User: How can a helical minibinder suit a surface that mixes charged side chains, which favor water, with greasy ones, which favor burial? The target is a MarR family winged helix-turn-helix transcriptional regulator from Burkholderiales.

Target: MNDQAGSGHIDLRDQPGHLIRRAHQIAIAVFHHHLGREVTPIQYAVLRILQDSPGIDQVTLARQAALDTSTTADIAARLDAKGWIERQVLARGQRSLRLTPQGAAILAELVPAIRSVQAELLGRLADDEQAELLRLLRKFAGEDAAADE

Starting binder: MDFEEIDREVSRAMQESVEAALRYLKARGFDDEQAYDWALEFAVFLGAPPEVFRDIRRARREARRRRRRR

Predicted complex (target, then binder):
């Protein structure tokens, strides 16, 4: 029997890169469906980081958002122009970033929509499968040490 | 489903220029600032090179200068 048939390609449904690309397309479409055009996923993530860690500087924000510093500055400037975040100059001239009251209010208004996004993205999975998917995605992205807490 | 087409078409247009991507987004009903916000979002996802991000910033600054002058 000759075993040299085929190219040796892995089935696309077993290739993580293909699955991740498709999952991202679904996630951004679902996000837009529920939240509209006013807030992008990255803008939402930045607001949530500042809600959870008020007063961090722009370099720390960039690291937590997994963005380069120039992109983070653009996003921060945009959110500042919307009135949702502010900068506060610290004693050493560092700038700390935090939500304004309006930014906190916008995040609070988004809770039902974010819950709908979560439900639609994960809703095909049983509860234990949802928990396992999140655990594995954190591990894949190198964030599982924080999730163990 | 409609947004999946926007994702694909913006990605293709951005290969030509930032201006093409912004024009496509505005044609689909995004206002000026939404177009810049979402172009940035797509550029991050695509892993776009630094010049794409600089071009988006430049386009936004030029639009803001035009609004101030009226």
């Amino acid at each position: 029997m000759n075993d040299q048939a085929g190219s040796g390609h892995i089935d696309l449904r077993d290739q993580p890169g293909h699955l991740i690309r498709r999952a991202h397309q679904i996630a951004i479409a679902v996000f837009h469906h529920h939240l509209g055009r006013e807030v992008t996923p990255i803008q939402y993530a930045v607001l949530r980081i500042l809600q959870d860690s008020p007063g961090i500087d722009q370099v720390t924000l960039a690291r937590q958002a997994a963005l380069d510093t120039s992109t983070t500055a653009d996003i921060a400037a945009r959110l500042d122009a919307k009135g949702w975040i502010e900068r506060q100059v610290l004693a050493r001239g560092q700038r700390s970033l935090r939500l304004t009251p309006q930014g906190a209010a916008i995040l609070a208004e988004l809770v039902p929509a974010i819950r709908s996004v979560q439900a639609e993205l994960l809703g095909r999975l049983a509860d234990d499968e949802q928990a396992e998917l999140l655990r594995l995605l954190r591990k894949f992205a190198g964030e599982d040490a924080a999730a163990d807490e | 489903m409609d947004f999946e087409e926007i994702d694909r078409e913006v990605s293709r247009a951005m290969q030509e220029s930032v201006e093409a991507a912004l024009r496509y987004l505005k044609a689909r009903g995004f206002d000026d600032e939404q177009a810049y916000d979402w172009a940035l979002e797509f550029a991050v996802f695509l892993g776009a090179p630094p010049e794409v991000f600089r071009d988006i910033r430049r386009a936004r600054r030029e639009a803001r200068r035009r609004r101030r002058r009226r």

Expert: It has to cover the nonpolar patches while giving nearby polar groups partners. The starting binder mainly uses helix 3, which meets the target's I28, I42 and L67 as well as its basic R37, R78 and K82. All structures and binding outcomes here are computed, not measured.

User: What do F3Y in helix 1 and R60L in helix 4 do?

Expert: The design ranks about the same, so the start remains the running best. Binder F3 lies against target I28, A29 and H32, whereas tyrosine meets H32 and H33. Position 60 only grazes the target either way. Binder D7 gains a hydrogen bond to target H32 while binder E4 loses its salt bridge to target R22, perhaps an even trade.

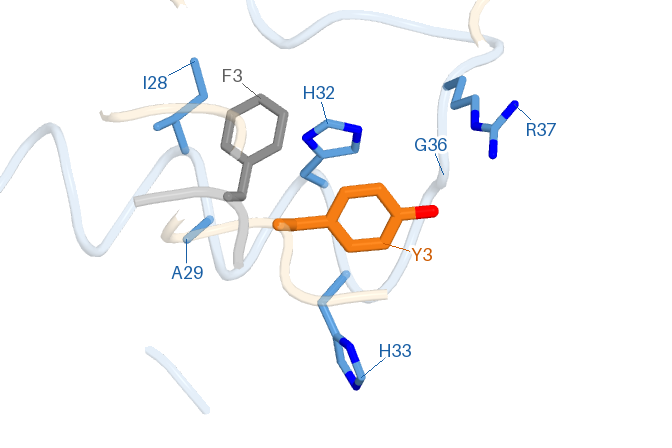
F3Y near target I28, A29, H32 and H33, with the old side chain gray, the new one orange and target residues blue. The close-ups each come from a single predicted structure, whose polar contacts are dashed; the description keeps to bonds found in a majority of the models.

User: And F30Y, in the loop before helix 3?

Expert: It is a poorer predicted binder and is dropped. The phenylalanine rests against target R37. An added hydroxyl may fit badly there, but the variant cannot be placed reliably enough to tell.

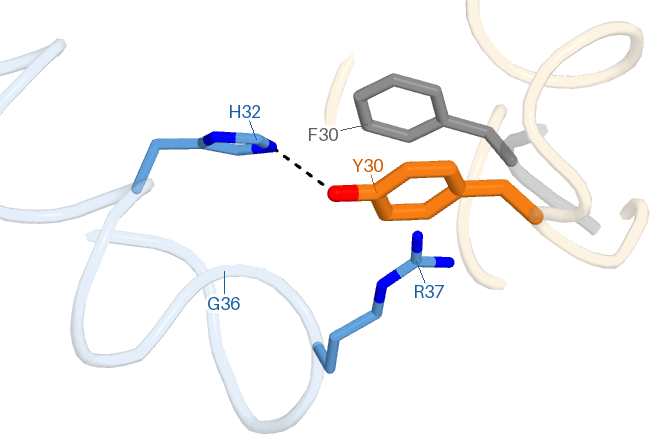
F30Y beside target H32, G36 and R37.

User: What about D7V with R68A?

Expert: This design ranks higher and becomes the running best. In helix 1, aspartate only brushes target Q25 and I28, while valine settles against Q25, and binder F45 gains contact with both. Position 68 in helix 4 has no lasting contact. A nonpolar residue plausibly suits this patch, though neither substitution is tested alone.

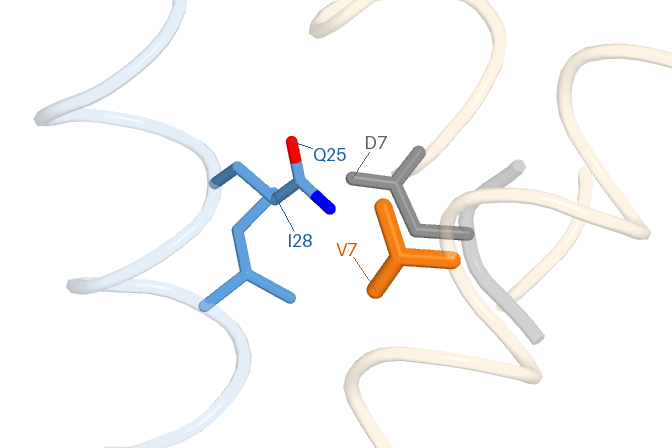
D7V beside target Q25 and I28.

User: How do F3Y and E41D fare together?

Expert: They rank worse and are not kept. Binder E41, in helix 3, hydrogen-bonds to target T40 and the backbone of I42, while binder F3 covers the patch around target A29. The variant's placement is uncertain, so contacts cannot assign blame.

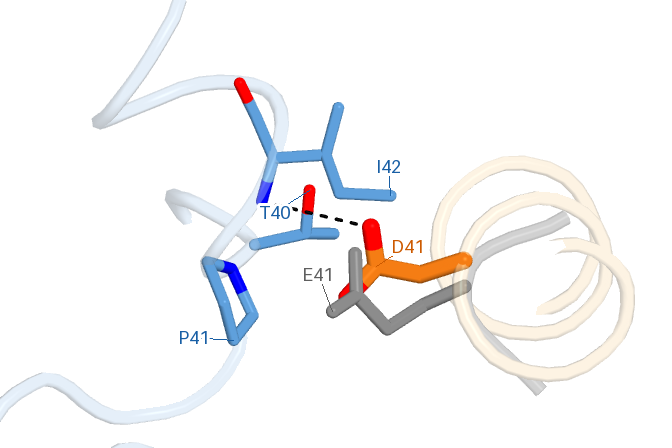
E41D near target T40, P41 and I42.

User: And E41D with Y36F, both in helix 3?

Expert: The pair is predicted to stabilize the complex, and both carry forward. The shorter aspartate keeps the hydrogen bonds to target T40 and I42, giving up contact with P41. Binder E4 and V7 gain packing on target A29 and I28, respectively. Position 36 has no steady contact before or after, so any contribution from it is probably indirect.

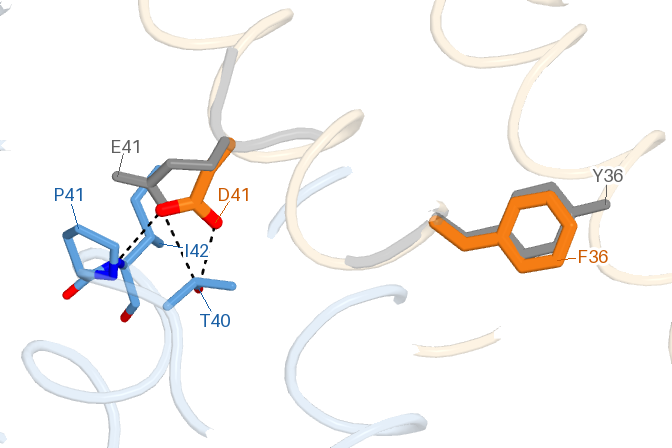
E41D and Y36F, with target T40, P41 and I42.

User: What do F3Y and R60L do on this background?

Expert: The design ranks far lower and is discarded. Position 3 loses its hold on target I28, A29 and H32. Leucine removes a positive charge near target R78, yet binder E33 and D37 stop packing against that arginine. The same pair is neutral in the starting binder, so context evidently matters.

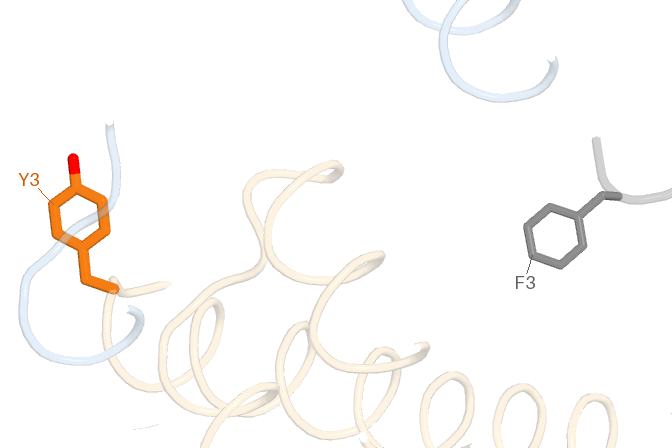
F3Y with the old binder laid onto the new pose, and no target residue near enough to draw.

User: How about F3Q, W38F and R60Q?

Expert: By the model, this design is far less likely to bind, and the running best stands. Binder W38, in helix 3, touches target H32, R37, T40 and P41 and hydrogen-bonds to the R37 backbone. Phenylalanine lacks that donor, while the glutamines remove the ring at 3 and the charge at 60. No dependable pose emerges to separate these effects.

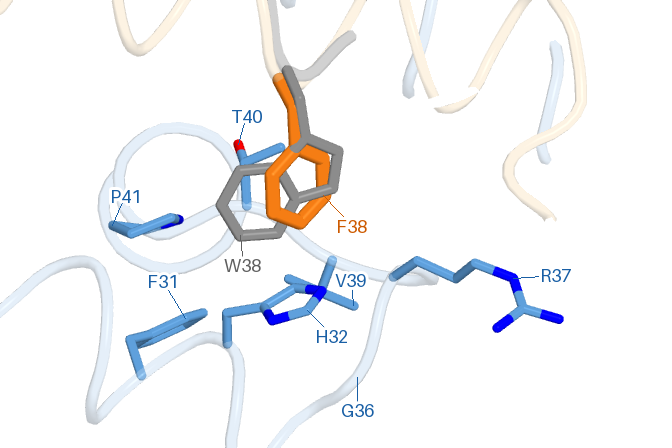
W38F among target H32, R37, T40 and P41.

User: What happens with R28E, in helix 2, and W38L?

Expert: The ranking is essentially unchanged, and neither is adopted. Leucine retains only target H32 among the tryptophan's partners, and position 28 loses its backbone hydrogen bond to target R37. New packing, including binder M1 on target R37, may compensate. Tryptophan thus appears replaceable, at least in this pairing.

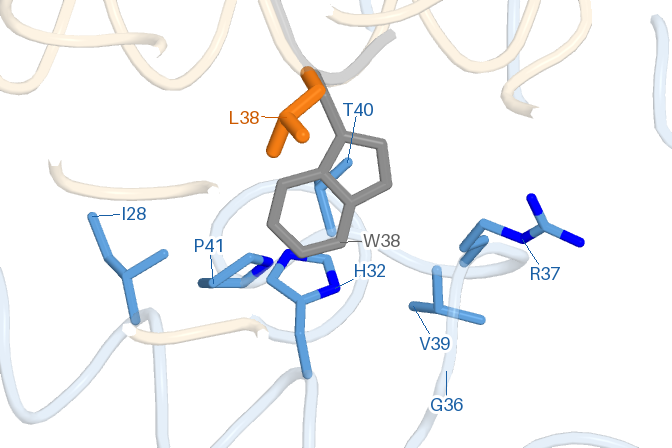
W38L near target H32, R37, T40 and P41.

User: And Q34E with A59L?

Expert: The result is a better predicted binder and the new running best. In helix 3, Q34 already lies along target R37, and glutamate adds a salt bridge to it, although binder R28 loses its backbone bond there. Position 59 in helix 4 makes no steady contact. Charge pairing is the likelier explanation, but it is not isolated.

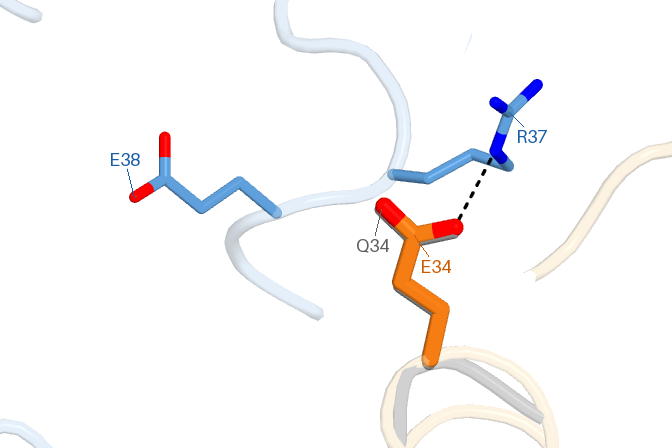
Q34E beside target R37 and E38.

User: What do D41R and R57Y do?

Expert: They are predicted to destabilize the complex greatly and are set aside. Arginine cannot accept the hydrogen bonds that aspartate takes from target T40 and the I42 backbone. In helix 4, tyrosine cannot replace the salt bridge from R57 to target D74. Both losses are inferred, since the new pose is unreliable.

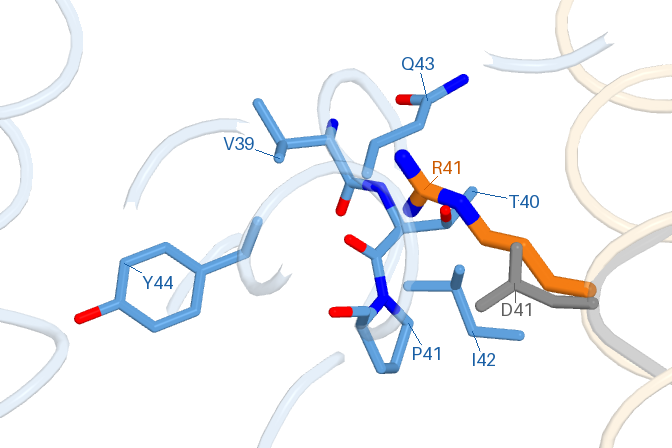
D41R laid onto the earlier design's pose, near target T40, P41, I42 and Q43.

User: And R57Y alone?

Expert: It ranks lower, so R57 stays. Tyrosine still touches target D74 and hydrogen-bonds to target T71, but loses the salt bridge. Binder R60 pairs with D74 instead, apparently without making up the difference. The steeper fall in the previous design suggests that D41R does harm of its own.

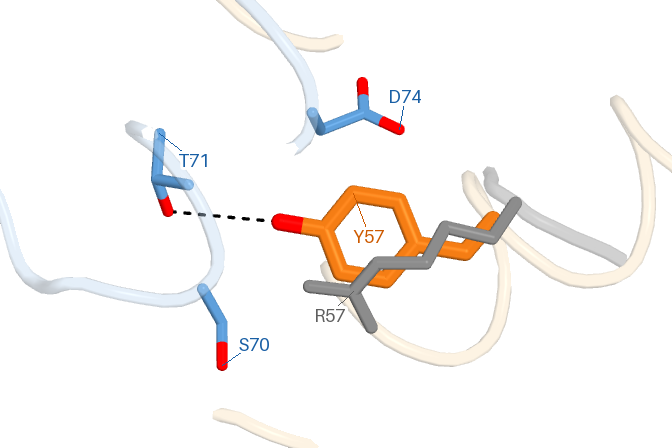
R57Y beside target S70, T71 and D74.

User: How does F3Q with R64H compare?

Expert: It is a far poorer predicted binder and is not retained. Glutamine removes the ring lying on target A29 and H32, while histidine replaces a helix 4 arginine close to target R78. Easing that repulsion should be tolerable, which casts suspicion on F3Q, but there is no trustworthy pose to check.

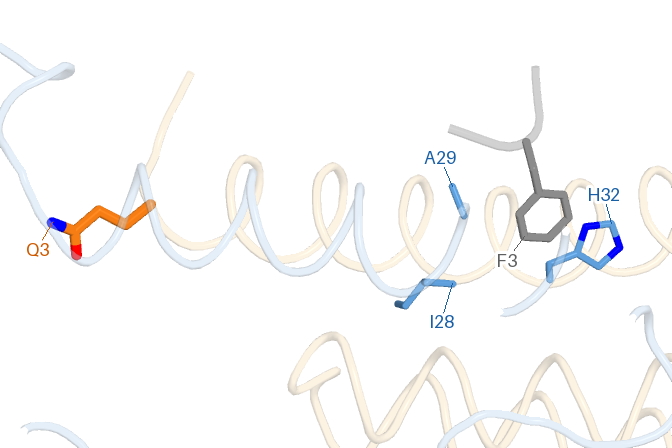
F3Q laid onto the earlier design's pose, near target I28, A29 and H32.

User: What about F3Y by itself?

Expert: This design is more likely to bind, by the model, and becomes the running best. The ring shifts from target A29 and H32 to H32, H33 and G36, a more polar edge that may suit its hydroxyl. Earlier designs with F3Y differ in both background and accompanying substitutions, so either could explain their outcomes.

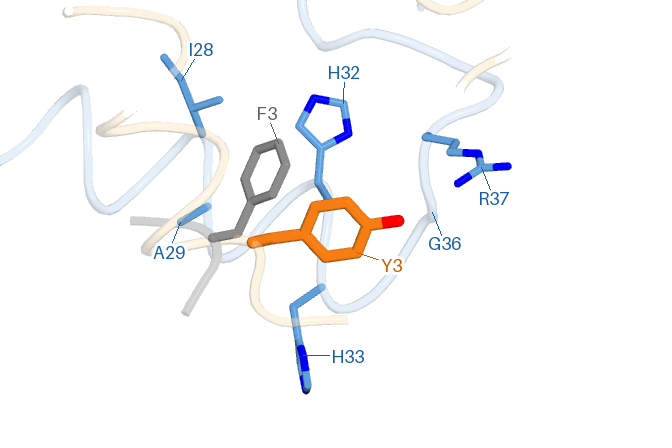
F3Y among target A29, H32, H33 and G36.

User: And E33D, L40Y and D41E, all in helix 3?

Expert: Together they rank worse, and none is kept. Binder D33 preserves the salt bridge to target R78. Y40 presses on target T71, D74 and I75, which leucine only skims, and hydrogen-bonds to D74. However, E41 loses the bond to target T40, and binder F42 and V44 lose target I28 and L67, respectively. The bulkier residues may unseat the helix.

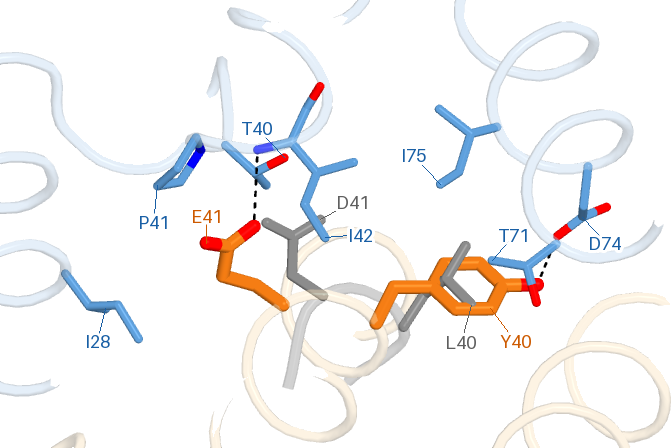
D41E and L40Y, with target T40, I42, T71, D74 and I75.

User: What comes of E4Q with F30V?

Expert: The design ranks far worse, leaving the running best unchanged. E4 in helix 1 hardly reaches target A29, whereas loop residue F30 leans on target R37. Valine may be too short to do so, but the pose is uncertain and E4Q could contribute.

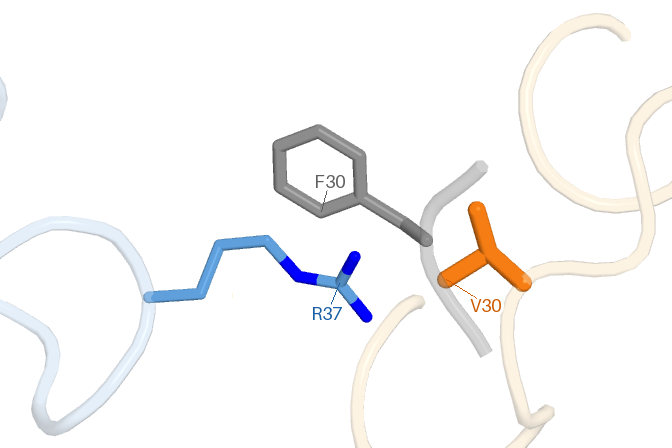
F30V beside target R37.

User: And S11E, Q15E and R65E?

Expert: These are predicted to stabilize the complex and are carried forward. In helix 1, S11 hydrogen-bonds to target Q25. Glutamate keeps that bond, adds packing there and reaches target R21 for a salt bridge. Positions 15 in helix 1 and 65 in helix 4 have no steady contacts, though extra negative charge may suit this basic site. The credit belongs to the group.

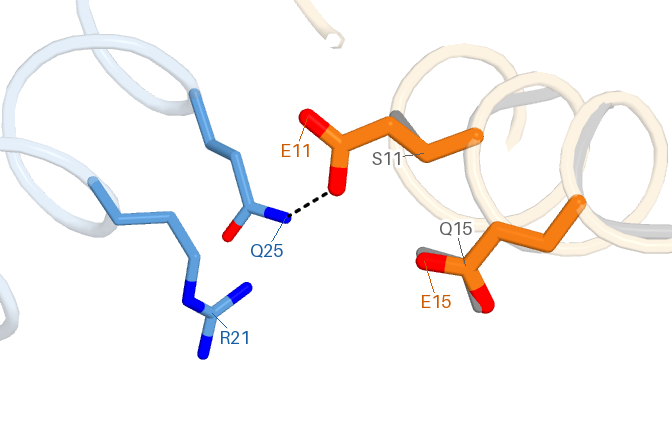
S11E and Q15E, with target R21 and Q25.

User: Which design is best overall, and what does this target want?

Expert: The best is the design just described: MDYEEIVREVERAMEESVEAALRYLKARGFDDEEAFDWALDFAVFLGAPPEVFRDIRRLRREARERRARR

It carries F3Y, D7V, S11E, Q15E, Q34E, Y36F, E41D, A59L, R65E and R68A, ranks far higher than the start, and has a confidently predicted interface.

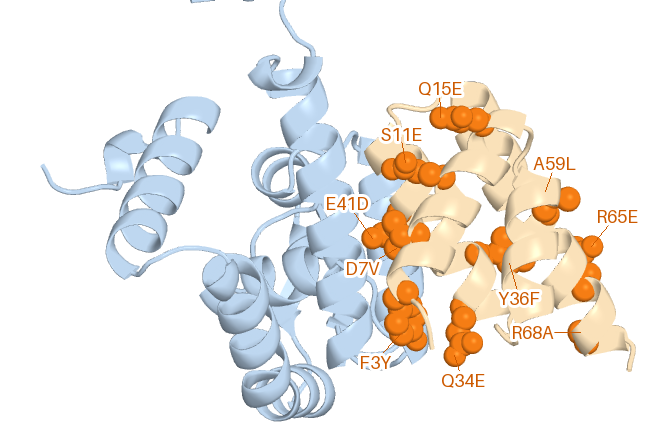
The final complex, with the target pale blue, the binder pale orange and side chains that differ from the start as orange spheres.

The predictions favor acidic binder residues facing the target's basic ones: E11 at R21, E34 at R37, E33 at R78, and D37 at R78 and K82. Binder R57 supplies the opposite pairing with target D74. At binder position 41, they favor a carboxylate, aspartate in the best design, accepting hydrogen bonds from target T40 and the I42 backbone.

For packing, they favor an aromatic ring at binder position 3 against target H32, valine at 7 near target Q25 and I28, and phenylalanine at 30 against target R37. Binder L40, V44 and F45 cover the nonpolar surface around target I75, L67 and I42, while binder W38 appears more negotiable.

They disfavor tyrosine at binder positions 30 and 57. With less certainty, because these appear only in combinations, they also disfavor glutamine at 3, valine at 30 and arginine at 41.